The binder covers a long, mostly helical surface of an ECF-like RNA polymerase sigma-70 protein from Rhodopirellula baltica. Its first helix lies along leucines, a tyrosine and several charged side chains, while its second reaches a hydrophobic loop and the end of another helix.

Target sequence: MNNVEKAKQPLNDDELNDPQSEVVGLIAKHQSRLRGFLRSLLAGNDDVDDLLQEVNMVLWKKAGDFEIGTDFWAWSSQVARYKVLERMRSYSRDRLVFDESFVLELADAATERSIGFDDERSALRGCLERLPTAQRTLLEMRYTQGMSVVRIADEMSRPAGSIRQTLYRIRGLLLQCIESKMGTQV

Starting 67-residue minibinder: MRKLVLKIHDEMLHNRFIRGLSKIAEKVKKSGKLSEEKKAAQLKKIERMKAFERREHEKRMEAISKM

Folding the sequences together gives this model.
Amino acid sequence: MNNVEKAKQPLNDDELNDPQSEVVGLIAKHQSRLRGFLRSLLAGNDDVDDLLQEVNMVLWKKAGDFEIGTDFWAWSSQVARYKVLERMRSYSRDRLVFDESFVLELADAATERSIGFDDERSALRGCLERLPTAQRTLLEMRYTQGMSVVRIADEMSRPAGSIRQTLYRIRGLLLQCIESKMGTQV
Amino acid sequence: MRKLVLKIHDEMLHNRFIRGLSKIAEKVKKSGKLSEEKKAAQLKKIERMKAFERREHEKRMEAISKM
Repeated sequence: MNNVEKAKQPLNDDELNDPQSEVVGLIAKHQSRLRGFLRSLLAGNDDVDDLLQEVNMVLWKKAGDFEIGTDFWAWSSQVARYKVLERMRSYSRDRLVFDESFVLELADAATERSIGFDDERSALRGCLERLPTAQRTLLEMRYTQGMSVVRIADEMSRPAGSIRQTLYRIRGLLLQCIESKMGTQV
Repeated sequence: MRKLVLKIHDEMLHNRFIRGLSKIAEKVKKSGKLSEEKKAAQLKKIERMKAFERREHEKRMEAISKM
């Protein structure tokens, strides 16, 4: 049903029935996520857009290996990770800046950052909507209005350390709420 | 509400990444197999990565503010 309903009336059966055309759409949809993922792994040593184009070319060449209906982000981020490892291995060859085990641990940390990105953001929205108004107002002062902790403290006639600890506690509550929603959705 | 969600989520990801780099730095410091020269080089690289991520975090926060 889903794959048949999404197929267009073919003008060229080979092109229109090719799963590569659906993968092109998925590549386009994921450009911002892939760029952000690569940027966090590269830490400004390389042109992220250049590496993103290399990733796109690999995804296109390997489109036949992707099973439509499975997790495209998991697949494409793994291609991106391999390209970053390849780039970092080239850097470390003569300079001893990183070894392979370090690069793998860094890639794992970056992967944790990227897993469930859209689901996590959706859960966060729900968790924020459930906060007591006073707590949400404090977050809006800090994040939406861009007030420093010192300015918030002055406005509320409280020590800056007290505001900092309150914000830390609210973040902990949000993390617990997000984890609950992510576990329920899996 | 949209800006709040985006900013808090970026901060969560930022903190997670910085903590990951700190964990790697601790493994480097405790390594029995790396020379002191290699330890110093890797720790310096980790500090540059943290500094870069802090600058990018600020840029992302500013971009969200201008939405």

All structures and outcomes here are computed predictions, not measurements. Each candidate is made from the best design so far, the incumbent, and compared with it.

## Candidate 1: M12K+K38L

Binder M12, in the first helix, rests against target E120, L175 and I178. Binder K38, in the second, touches target L96. Against the incumbent, M12K+K38L is predicted to leave a far poorer binder. The complex cannot be modelled with confidence, so the new contacts are unknown. Placing a charge among hydrophobic side chains may be costly, but neither substitution is isolated.

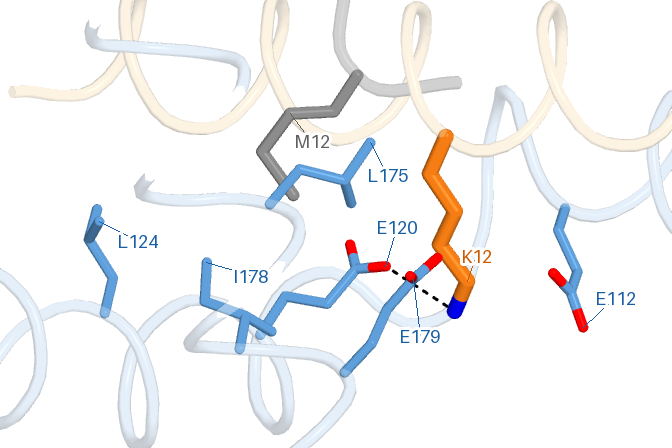
M12K near target E120, L175 and I178, with the old side chain gray, the new one orange and target residues blue. These views use one predicted model apiece and draw its polar contacts as dashes; the description keeps to bonds found in a majority of the models.

## Candidate 2: K38I

Binder K38 meets the target's hydrophobic loop at L96. What K38I produces is much tighter predicted binding, and it becomes the incumbent. Isoleucine touches both target L96 and V97, probably suiting this nonpolar patch better than a flexible, charged lysine.

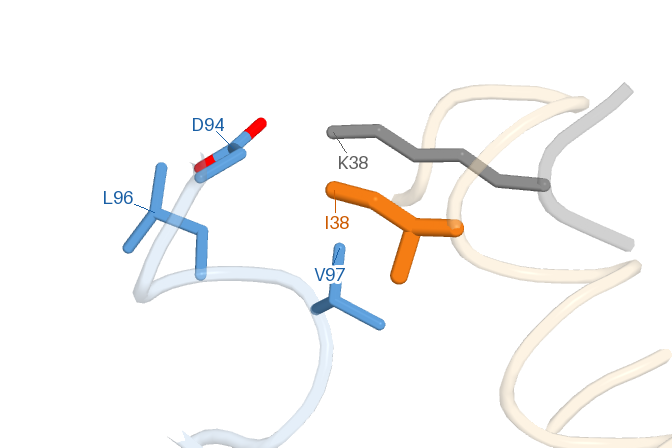
K38I beside target D94, L96 and V97.

## Candidate 3: F17Q+E56Q

Binder F17 sits among target S40, A109, A110 and R113, while binder E56 forms a salt bridge with target R39. The F17Q+E56Q change greatly decreases predicted affinity. Q17 retains only target R113, and Q56 merely grazes target R39. Lost aromatic packing, lost charge pairing or both could be responsible.

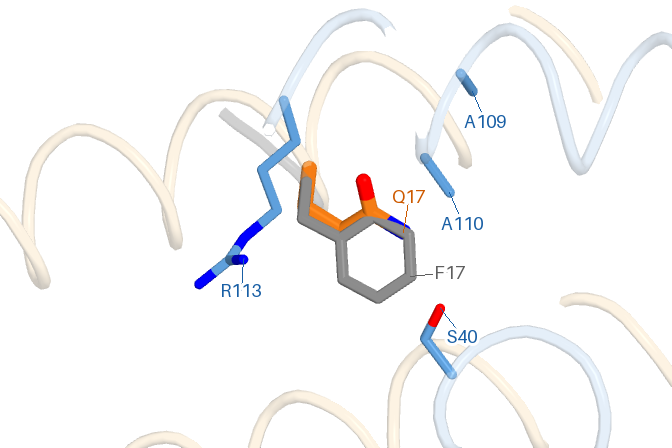
F17Q among target S40, A109, A110 and R113.

## Candidate 4: R2W+M12F

Binder R2 brushes target R125, and binder M12 contacts target E120, L175 and I178. From what the model says, R2W+M12F likely has little effect on binding, so the incumbent stays. W2 finds no lasting partner, while F12 trades target E120 for L124, R171 and L174. The site seems to accept a larger hydrophobic group, though added contacts need not bring a gain.

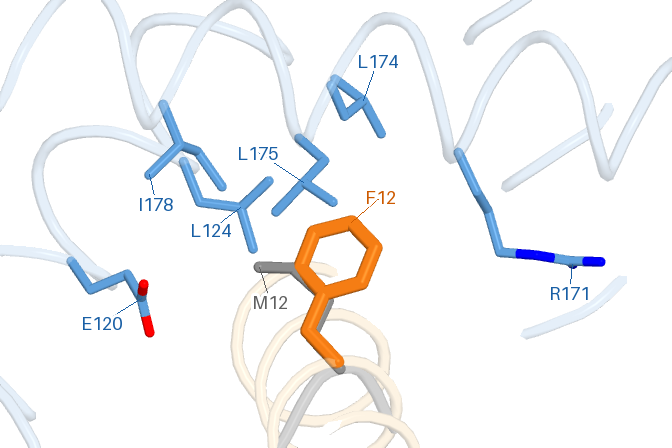
M12F near target L124, R171, L174, L175 and I178.

## Candidate 5: K45I+R48K

In the second helix, binder K45 hydrogen-bonds to the backbone of target L41 and touches M88 and F98. Binder R48 grazes target A43. Set against the incumbent, the K45I+R48K variant is predicted to bind tighter, and replaces it.

I45 loses the hydrogen bond but lies against target F98 and F102, K48 remains marginal, and binder Q42 gains a hydrogen bond to target D99. A nonpolar side chain plausibly suits these rings better than lysine, although the two substitutions cannot be separated.

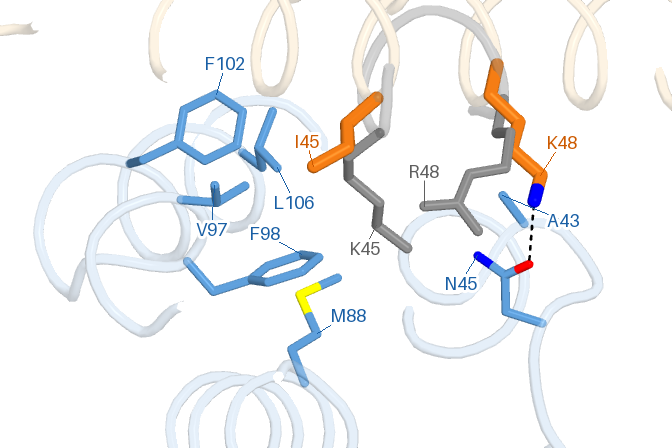
K45I+R48K near target A43, M88, F98 and F102.

## Candidate 6: E37K

Binder E37, in the second helix, has no stable contact with the target. E37K makes predicted binding essentially no different and is not kept. Lysine finds no partner either, which probably explains why reversing the charge matters so little.

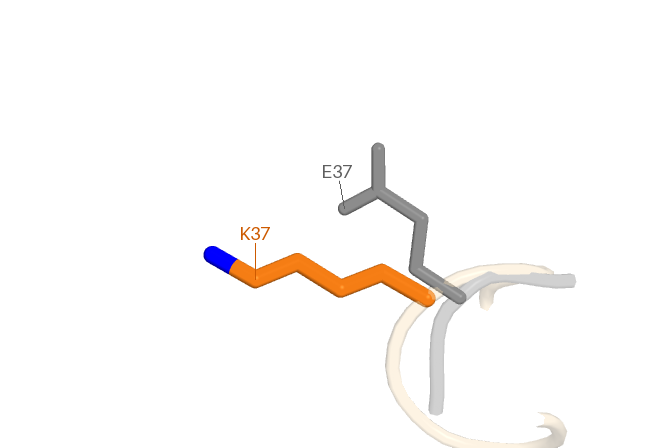
E37K, with no target residue close enough to draw.

## Candidate 7: F17I

The ring of binder F17 contacts target S40, A109, A110 and R113. Against the incumbent, F17I is predicted to leave a much poorer binder. Isoleucine touches target E112 and R113 but loses the serine and both alanines. Hydrophobicity alone appears insufficient: reaching these small residues may take a long, flat ring.

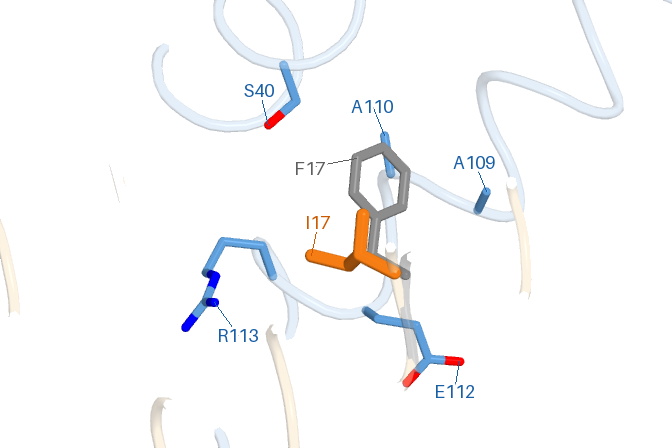
F17I among target S40, A109, A110, E112 and R113.

## Candidate 8: L4G

Early in the first helix, binder L4 nestles among target L128, L139, E140 and Y143. What L4G produces is weaker predicted binding. Glycine only skims target Y143 and T144, and binder E11 loses its salt bridge to target R171. Removing the side chain likely leaves a hydrophobic gap and may loosen the helix.

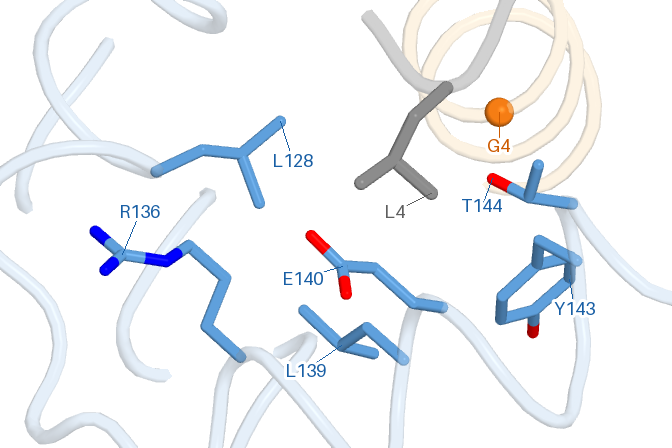
L4G near target L128, L139, E140 and Y143.

## Candidate 9: K7L+E37K+I45Y

Binder K7 touches target Y143 and hydrogen-bonds to its backbone, binder E37 has no steady partner, and binder I45 contacts target F98 and F102. The K7L+E37K+I45Y change increases predicted affinity, and all three substitutions pass into the incumbent.

L7 keeps the packing without the hydrogen bond, and K37 stays unengaged. Y45 hydrogen-bonds to the target backbone at L41 and L42 while fitting against M88, Y91, F98 and L106. Tyrosine's combination of a broad ring and a polar tip is a plausible explanation, but no candidate isolates it.

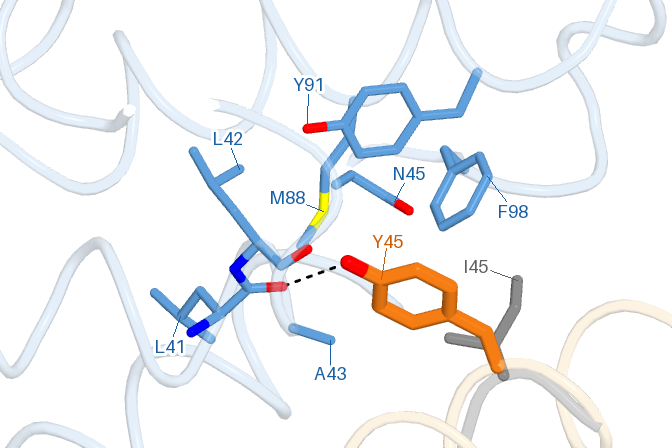
I45Y among target L41, L42, M88, Y91 and F98.

## Candidate 10: I24L

Binder I24, late in the first helix, lies against target F102, E105 and L106. From what the model says, I24L likely diminishes binding. Leucine touches the same residues, so the contacts do not explain the loss. Its different branching may fit less snugly.

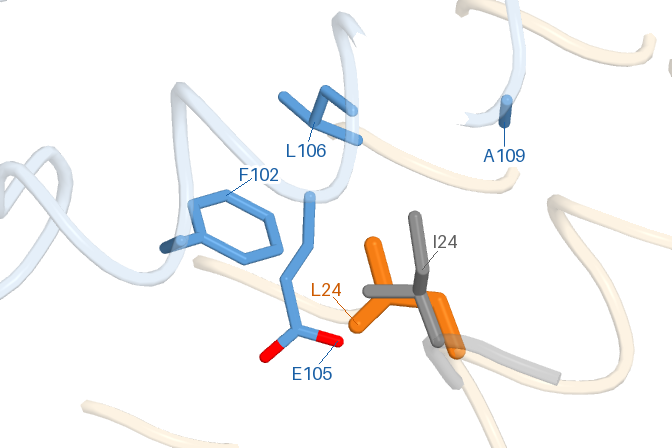
I24L beside target F102, E105 and L106.

## Candidate 11: L13E+K48M+F52W

Binder L13 touches target R113 and F117. Binder K48 touches target A43 and hydrogen-bonds to N45, and binder F52 covers target R39, A43 and G44. The L13E+K48M+F52W variant and the incumbent are predicted to bind about the same, so nothing is carried forward.

E13 keeps its neighbours and hydrogen-bonds to target S114, but approaches the like charge of target E120. M48 loses its hydrogen bond, while W52 adds one to the backbone of target R39. Gains and losses may cancel.

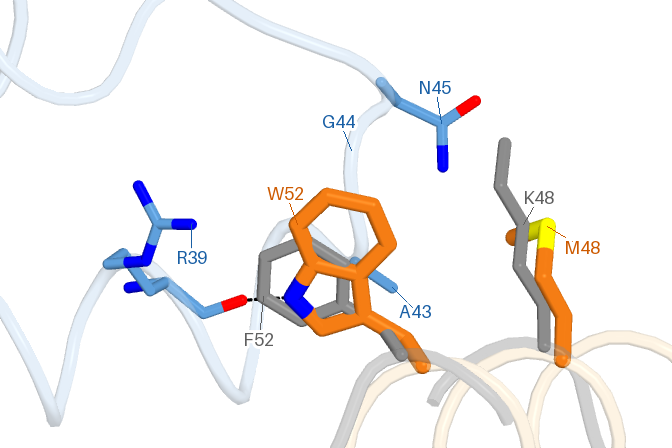
K48M+F52W beside target R39, A43, G44 and N45.

## Candidate 12: Q42F

Binder Q42 hydrogen-bonds to the target loop's backbone at V97 and touches V97 and F102. Q42F makes predicted binding far weaker. Phenylalanine adds contact with target F98 but cannot form the hydrogen bond, and binder R16 shifts from target R113 toward E112. A bulky ring may crowd the loop while leaving a backbone group unpaired.

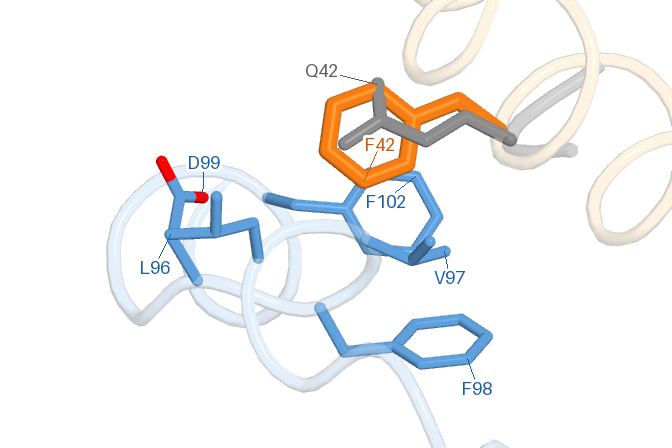
Q42F beside target V97, F98 and F102.

## Candidate 13: V5Q+E11D+F17R

Binder V5 contacts target R121, L124, R125 and L128. Binder E11 hydrogen-bonds to target Y143 and pairs with R171, and binder F17 meets target S40, A109, A110 and R113. Against the incumbent, V5Q+E11D+F17R is predicted to leave a far poorer binder.

Q5 gains a hydrogen bond to the backbone of target R121 but loses L128. The shorter D11 loses the salt bridge, and R17 keeps only target R113, a like charge. Each could contribute, though the result agrees with the earlier cost of replacing F17 alone.

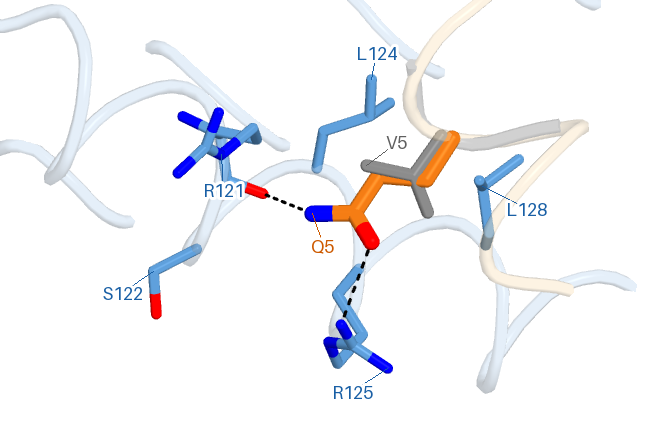
V5Q near target R121, L124, R125 and L128.

## Candidate 14: Q42H

Binder Q42 sits against target V97 and F102, its amide bonded to the V97 backbone. What Q42H produces is weaker predicted binding. Histidine keeps that bond, but its packing moves from target V97 to F98. Binder I24 and V28 lose target F102, and binder I38 loses target L96. The hydrogen bond alone therefore seems insufficient, and glutamine's slender shape may matter too.

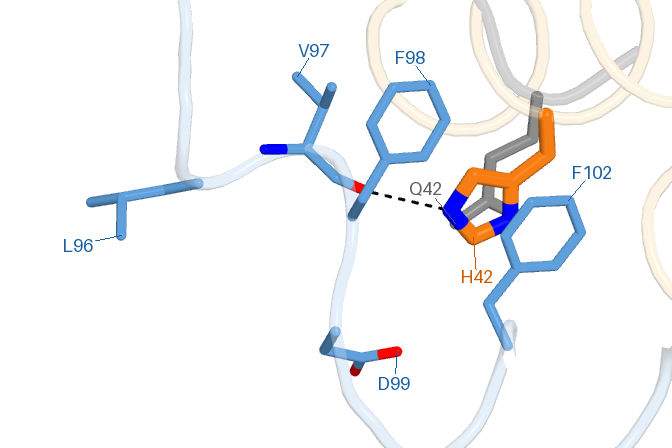
Q42H near target L96, V97, F98 and F102.

## Candidate 15: L13E+Q42V+Y45V

Binder L13 touches target R113 and F117. Binder Q42 and Y45 bond to the target backbone, the former at V97 and the latter at L41 and L42. The L13E+Q42V+Y45V change sharply decreases predicted affinity. Neither valine side chain can make those bonds, and V45 also loses target M88, Y91 and L106. E13 loses target F117 and lies near the negative E120. Since L13E was tolerated in another combination, the valines are the likelier cause, though this is not isolated.

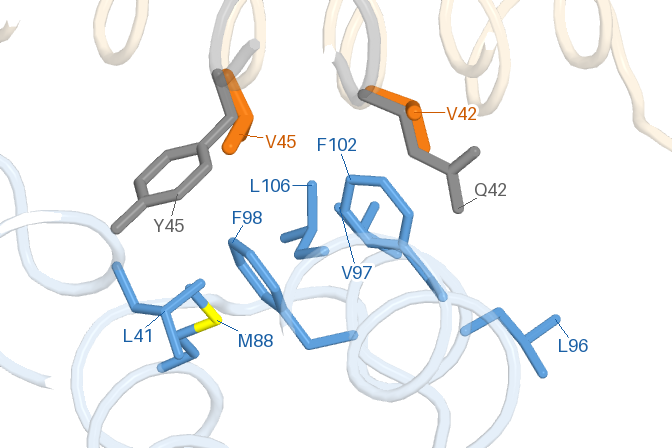
Q42V+Y45V near target L41, M88, V97, F98 and F102.

## What the target wants

The best design overall is candidate 9, which carries K7L+E37K+K38I+K45Y+R48K relative to the start and is predicted to bind far better.

Final sequence: MRKLVLLIHDEMLHNRFIRGLSKIAEKVKKSGKLSEKIKAAQLKYIEKMKAFERREHEKRMEAISKM

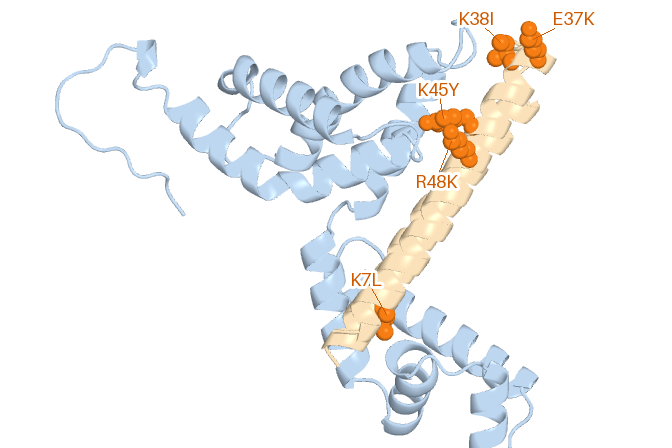
The final complex, with the target pale blue, the binder pale orange and side chains that differ from the start as orange spheres.

On the binder's first helix, the predictions favor leucine at 4 against target L128 and L139, phenylalanine at 17 over target A109 and A110, and isoleucine at 24 beside target F102. Binder position 12 appears to accept methionine or phenylalanine, and glutamate at 11 reaches target R171.

On the second helix, they favor isoleucine at 38 against the target's hydrophobic loop and slim, hydrogen-bonding glutamine at 42. With less direct evidence, they favor tyrosine at 45, which combines packing with bonds to the target backbone. The charge at binder position 37 matters little.

The predictions argue against glycine at 4, losing the ring at 17, leucine at 24 and rings at 42. From combined substitutions only, they also caution against lysine at 12 and valines at 42 and 45. Matching the target's local shape appears to count for more than simply adding hydrophobic bulk.